The target was lysine methyltransferase 2A.

Target sequence: MGILFIYYVFTQLTLLQNVWLFSRPSSCPRSPIHGRGLFCKRNIDAGEMVIEYAGNVIRSIQTDKREKYYDSKGIGCYMFRIDDSEVVDATMHGNAARFINHSCEPNCYSRVINIEGQKHIVIFAMRKIYRGEELTYDYKFPIEDARNKLPCTCGAKKCRKFLN

Starting binder sequence: EKTKTISINEDGEEQKLILKDGKIYAYLYDKNGKLIKSKVEEYDKGSDFSKINFPHIDGPVKQIMKFLLKR

Backbone model:
Amino acid sequence: MGILFIYYVFTQLTLLQNVWLFSRPSSCPRSPIHGRGLFCKRNIDAGEMVIEYAGNVIRSIQTDKREKYYDSKGIGCYMFRIDDSEVVDATMHGNAARFINHSCEPNCYSRVINIEGQKHIVIFAMRKIYRGEELTYDYKFPIEDARNKLPCTCGAKKCRKFLN
Amino acid sequence: EKTKTISINEDGEEQKLILKDGKIYAYLYDKNGKLIKSKVEEYDKGSDFSKINFPHIDGPVKQIMKFLLKR
Repeated sequence: MGILFIYYVFTQLTLLQNVWLFSRPSSCPRSPIHGRGLFCKRNIDAGEMVIEYAGNVIRSIQTDKREKYYDSKGIGCYMFRIDDSEVVDATMHGNAARFINHSCEPNCYSRVINIEGQKHIVIFAMRKIYRGEELTYDYKFPIEDARNKLPCTCGAKKCRKFLN
Repeated sequence: EKTKTISINEDGEEQKLILKDGKIYAYLYDKNGKLIKSKVEEYDKGSDFSKINFPHIDGPVKQIMKFLLKR
């Protein structure tokens, strides 16, 4: 029974190839990096399109209100910044891409691509990725003061020690 | 046949592909919005998109157009 290792991306997300998500099957159900993770089910070639970071495109000025709402409900918040003015909110209407962890030495990268006048965040393989590897990209958070630093646990040899 | 447009901004430069009326137009604009390069190629549905050379268009934009053309 391989149900825990197989997930499908559907609907408008069929723009992307079939991408598989699974929780790591072990006595510890967590990623060695952080929480849940997205893992390759098949080899992925360098430059191949992996998955879209799906969600609702919102104005940047709406993020604080939405984050406070999600926090008040105990809902984990998932957002990806497009630019100074727009953000993708994947919290309620996202896909498995919201579970992709950060790494300082990632195997994927993201790009903002305009398709038919609408902005899409698409994840691409930076290199050949083998079945079973955890997918990661560099979150590239802005640098913050020491009191606002978020530790990075990616485990990379040249880890920057902080997400920001 | 309806128009399909894909673009990306990298380091201030814009790469744009437009599919219209059996042709694919490739444009590169500089950070000031000035057109640097352009190319047009014929494209029949079902043809091998990967054989078309679009200089100055990065892999991500080509991958997306390839995906959309297969649908």

Every structure and binding outcome described here was predicted by computation, and none was measured.

## Step 1: I6->S

With I6->S, in the binder's first strand, computed binding went down sharply. The isoleucine had only grazed target I113 and N114, yet the serine variant could not be placed reliably on the target. Serine is smaller, more polar and less suited to a strand, so the swap may have undermined the binder's own structure. The starting design remained the incumbent, the best so far.

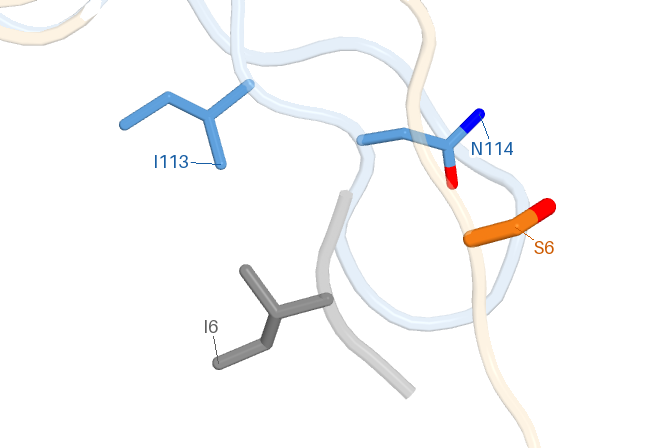
I6->S near target I113 and N114, overlaid on the earlier pose, with the old side chain gray, the new one orange and target residues blue. Only one of the repeated predictions is pictured each time, with dashes for its possible hydrogen bonds; the text goes by what most predictions agree on, which may be fewer bonds.

## Step 2: F67->Y + R71->Q

The pair F67->Y + R71->Q left predicted binding about the same, and neither swap was kept. On the binder's helix, F67 had rested against target M49. The more polar tyrosine found no lasting partner, while binder I64 picked up a contact with M49. Position 71, in the terminal loop, made no consistent contact as either residue.

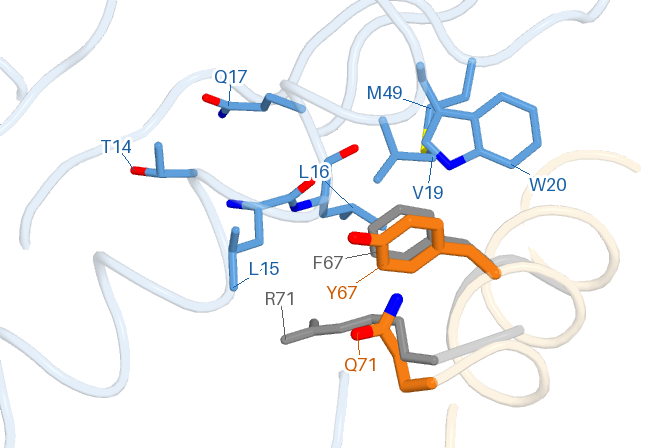
F67->Y + R71->Q, with target residues including T14, L15, W20 and M49.

## Step 3: Q63->H

The helix swap Q63->H was predicted to bind much more weakly and was discarded. Glutamine had lain against target F124, whereas the histidine variant had no dependable binding arrangement. A rigid imidazole ring may have fitted poorly where a flexible side chain could adapt to the aromatic surface.

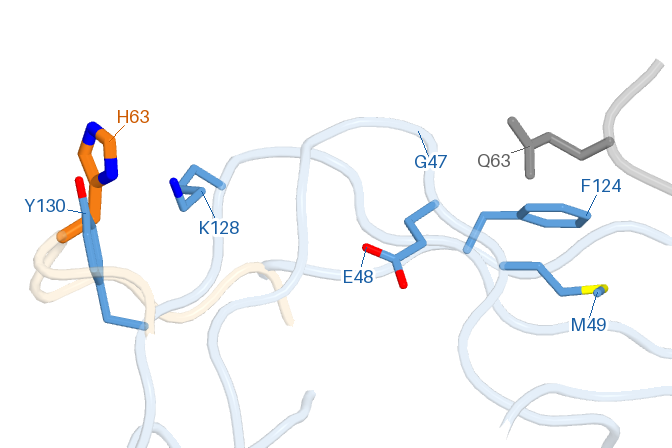
Q63->H overlaid on the earlier pose, with target residues including G47, E48, M49 and F124.

## Step 4: E10->Q

Computed binding went down with E10->Q, in the first strand. Binder E10 had both leaned on target R111 and formed a salt bridge with it. Glutamine has nearly the same shape but no charge, and the variant's placement became uncertain. This suggested that the charge helped locate the strand, and E10 stayed.

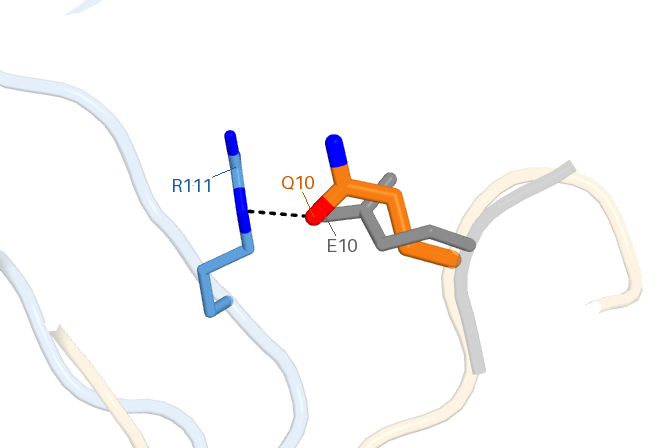
E10->Q beside target R111.

## Step 5: R71->Q

Made alone, R71->Q was predicted to bind more tightly, and the variant became the incumbent. The binder's terminal arginine had had no stable partner, and glutamine only brushed target V9, too little to explain the gain. Since the same swap had brought no net benefit in step 2, F67->Y had probably offset it there.

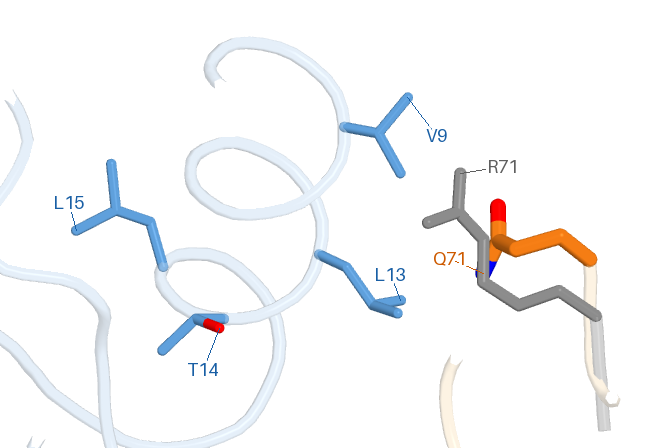
R71->Q with target V9, L13, T14 and L15.

## Step 6: K4->I

K4->I, early in the first strand, raised computed binding and was carried forward with Q71. Lysine and isoleucine each made only glancing contact with target E116, so the contacts offered no explanation. Isoleucine branches at its beta carbon and favors an extended backbone, which may have steadied the strand next to the segment that paired with the target.

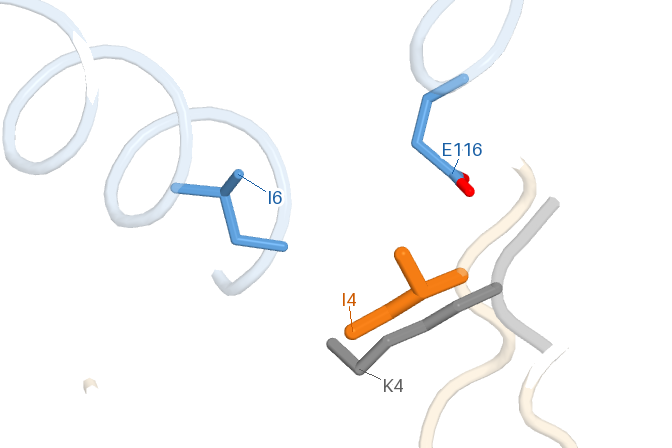
Binder swap K4->I with the target's I6 and E116.

## Step 7: S7->T

After S7->T, the design was predicted to bind far more weakly, and the incumbent stood. Binder S7 had joined the first strand to target N114 through a hydrogen bond between their backbones. Threonine can make the same bond in principle, but no reliable complex emerged. Its extra methyl group may have crowded the junction between the strands.

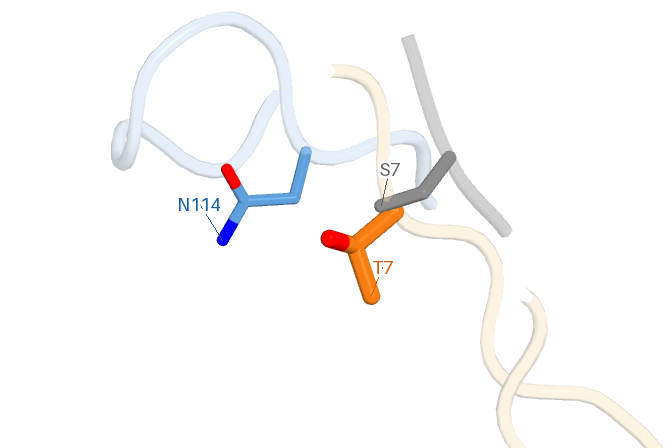
S7->T beside target N114.

## Step 8: I6->R

I6->R sent computed binding steeply down and was rejected. Isoleucine's light contacts with target I113 and N114 gave way to an uncertain placement of the whole binder. A small polar residue and a long charged one had now fared alike, suggesting that this strand position needed hydrophobic character, beta branching or both.

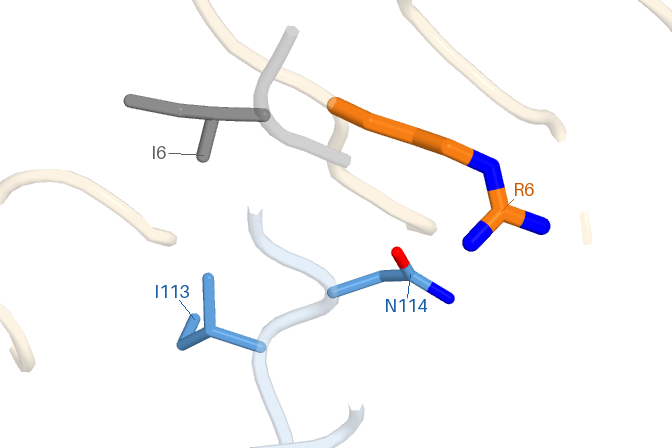
I6->R overlaid on the earlier pose, near target I113 and N114.

## Step 9: S7->Q

The S7->Q variant was predicted to bind more weakly, so serine was retained. Glutamine preserved the backbone hydrogen bond to target N114, leaving no lost contact to account for the decline. Position 7 seemed to prefer a small side chain, although unbranched glutamine cost less than threonine had.

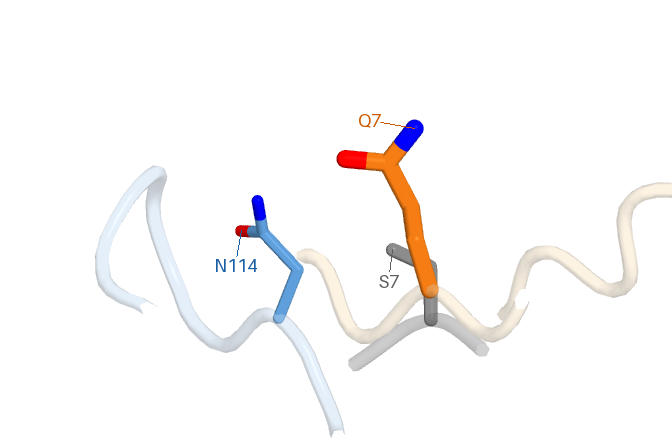
S7->Q beside target N114.

## Step 10: T5->Y + P60->N

Together, T5->Y + P60->N caused a large drop in computed binding, and both were set aside. Binder T5 had tied the strand to target E116 through backbone hydrogen bonds, while P60, on the helix, had sat against target R111 and F124. The variant could not be positioned with confidence. A bulky ring might have disturbed the strand pairing, or asparagine might have lacked proline's rigidity and nonpolar surface, but the two effects could not be separated.

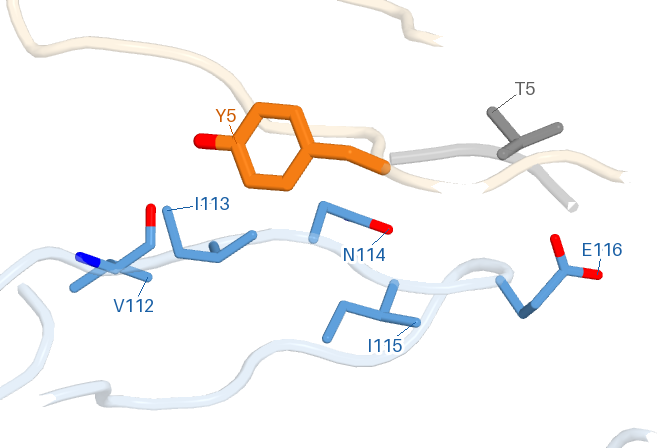
T5->Y overlaid on the earlier pose, with target V112 through E116.

## Step 11: Q63->E + F67->Y

Computed binding went up with the helix pair Q63->E + F67->Y, which joined I4 and Q71 in the incumbent. In the previous incumbent, Q63 had rested on target G47; glutamate instead skimmed G47, E48, M49 and F124. Binder F67 had lain among target V9, F10, L13, T14 and M49. Tyrosine kept the M49 contact and formed a hydrogen bond to T14.

An aromatic ring with a hydroxyl group can suit a hydrophobic patch that has a polar group at its edge. Still, neither swap could be credited alone, particularly as tyrosine had shown no advantage in step 2.

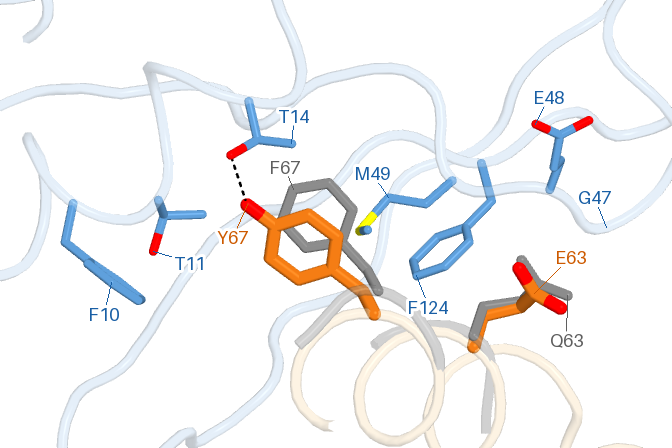
Q63->E + F67->Y, with target residues including T14, G47, E48, M49 and F124.

## Step 12: P60->I + Y67->F

The design carrying P60->I + Y67->F was predicted to bind much more weakly and was dropped. Binder P60 had nestled against target Y109, R111 and F124, whereas isoleucine met M49, I113 and F124. Position 67 left target T14 and M49 for F5 and Y8. The binder thus sat differently on the target, perhaps because a more hydrophobic helix face specified its position less well. Either swap could have been responsible.

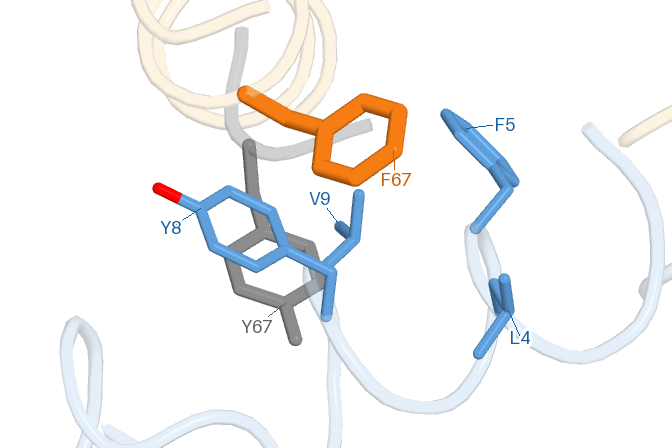
Y67->F with target L4, F5, Y8 and V9, the old binder overlaid on the new pose.

## Step 13: P60->E

P60->E lowered computed binding, and proline stayed. Glutamate kept the packing against target Y109, R111 and F124, adding a hydrogen bond to Y109 and a salt bridge to R111. Binder D58 also gained a salt bridge with R111. These favorable-looking contacts did not explain the loss. Possibly they failed to repay the cost of stripping water from a charge, or proline's constrained backbone had helped shape the helix.

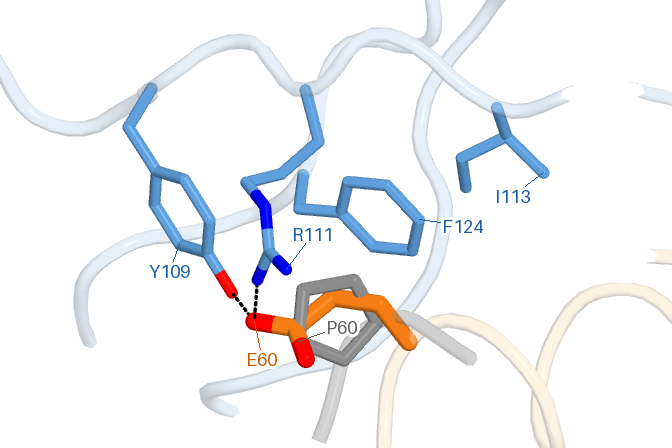
P60->E among target Y109, R111, I113 and F124.

## Step 14: E10->A

With E10->A, computed binding fell a long way, and the swap was not kept. Alanine still touched target R111 but could not form the salt bridge, and the binder shifted. Its I4 gained contacts with target I3 and E116, and its I6 with target I115, while its I64 lost target V122 and F124. Read alongside step 4, this suggested that the charge pair helped hold both strand and helix in place.

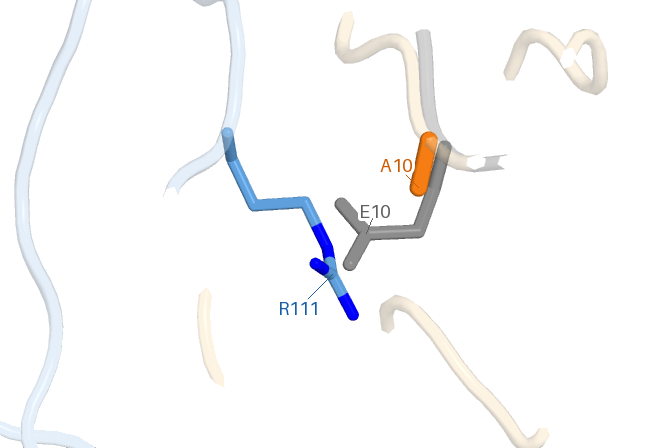
E10->A beside target R111, the old binder overlaid on the new pose.

## Step 15: E63->V

E63->V made no appreciable difference to predicted binding, so the incumbent kept glutamate. Valine settled against target F124, replacing glutamate's faint contacts with G47, E48, M49 and F124. Elsewhere, binder K2 and I4 reached target I3, and binder K66 formed a salt bridge with target E48. A negative charge at position 63 therefore appeared dispensable, at least when other contacts could compensate.

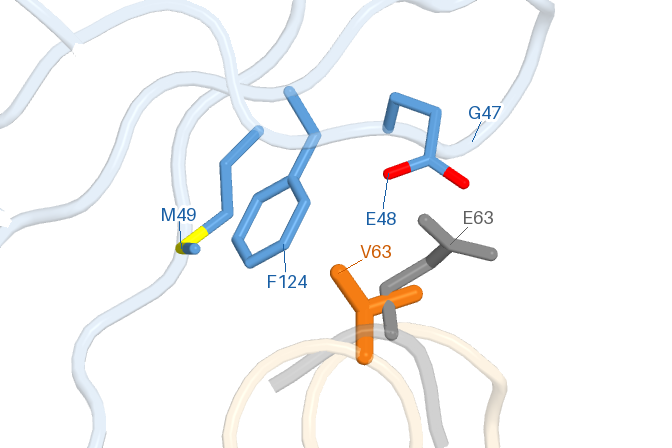
E63->V with target G47, E48, M49 and F124.

## Step 16: E63->K

The charge reversal E63->K was predicted to bind far more weakly and was rejected. Lysine only grazed target G47 and E48, forming no salt bridge and no longer reaching M49 or F124. Binder I64 lost target V122, although binder I4 and L68 gained target I3, and L68 also met target Y7. The long, positive side chain may have unsettled the helix's packing, despite the opposite charge nearby.

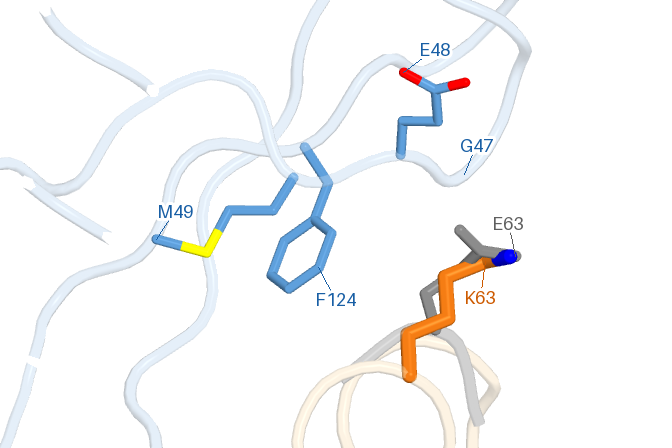
E63->K with target G47, E48, M49 and F124.

## Step 17: T5->H + S7->K

Computed binding dropped heavily with T5->H + S7->K, leaving the incumbent in place. The original strand residues had made backbone hydrogen bonds to target E116 and N114, respectively, and the variant had no trustworthy placement. The result fitted the earlier losses on enlarging S7, though histidine at position 5 could also have contributed.

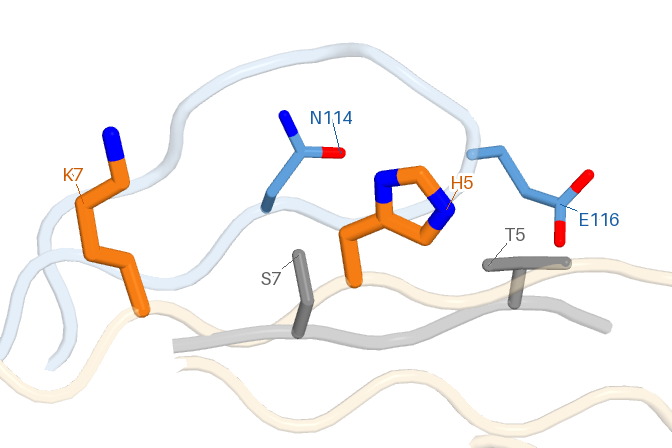
T5->H + S7->K overlaid on the earlier pose, with target N114 and E116.

## Step 18: S7->H + L68->M

The S7->H + L68->M variant was predicted to bind much more weakly, and neither swap was retained. In the incumbent, S7 had paired with the backbone of target N114, and L68 on the helix had leaned against target F10. Afterward, the complex was too uncertain for contacts to be assigned. Added bulk at position 7 was again a plausible cause, but the flexible methionine was never tested alone.

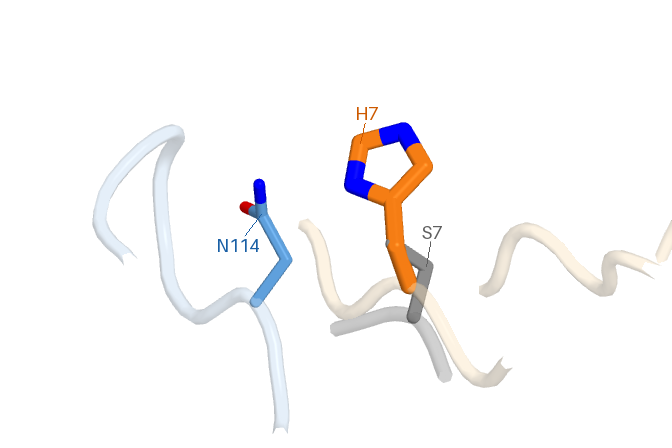
S7->H overlaid on the earlier pose, beside target N114.

## Step 19: I6->V

With I6->V, the design was predicted to bind more tightly and became the incumbent. Valine touched target I113 and N114 as lightly as isoleucine had, so the contacts did not reveal why. Unlike serine and arginine, it preserved a hydrophobic, beta-branched side chain, and being one carbon smaller may have let the strand settle more comfortably.

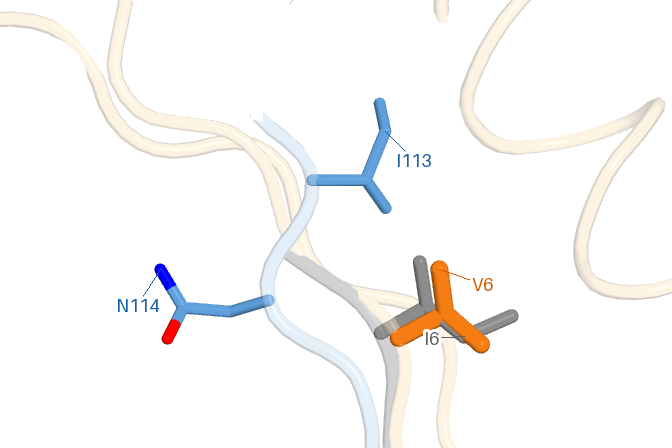
I6->V near target I113 and N114.

## The final design and what the target favored

The best design came from step 19 and carried K4->I + I6->V + Q63->E + F67->Y + R71->Q. It was predicted to bind far more tightly than the start, with a confidently modelled interface.

Final binder sequence: EKTITVSINEDGEEQKLILKDGKIYAYLYDKNGKLIKSKVEEYDKGSDFSKINFPHIDGPVKEIMKYLLKQ

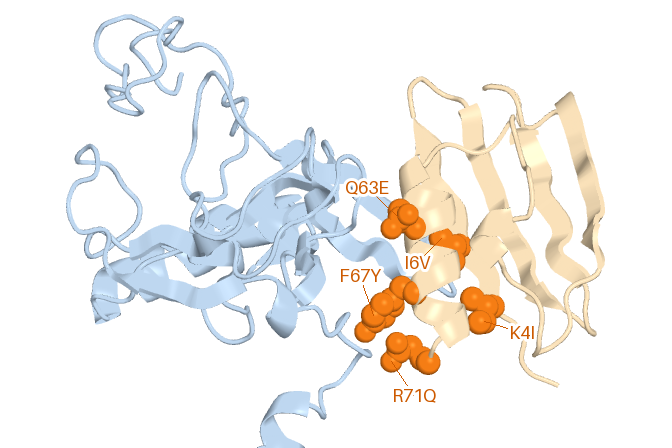
The final complex, with the target pale blue, the binder pale orange and side chains that differ from the start shown as orange spheres.

The predictions favored a binder that paired one strand with the target and laid a helix over the neighboring hydrophobic surface. On the strand, binder T5 and S7 made backbone hydrogen bonds to target E116 and N114, binder I8 rested on target R111 and I113, and binder E10 formed a salt bridge with R111. Position 7 did best as a small serine and position 10 as a negatively charged glutamate. Positions 4 and 6 favored hydrophobic, beta-branched residues despite scarcely touching the target.

On the helix, the predictions favored a compact proline at 60 against target R111 and F124, and accepted glutamate or valine at 63 beside F124. Binder I64, which was never varied, supplied a hydrophobic side chain to target M49, I113, I115, V122 and F124. Aromatic Y67, adopted together with E63, finished against target L13, L15 and M49 without its earlier hydrogen bond. At the binder's end, glutamine was preferred to arginine.

The changes to avoid, by these predictions, were enlarging S7, making position 6 polar, removing the charge at 10, replacing P60, and putting histidine or lysine at 63.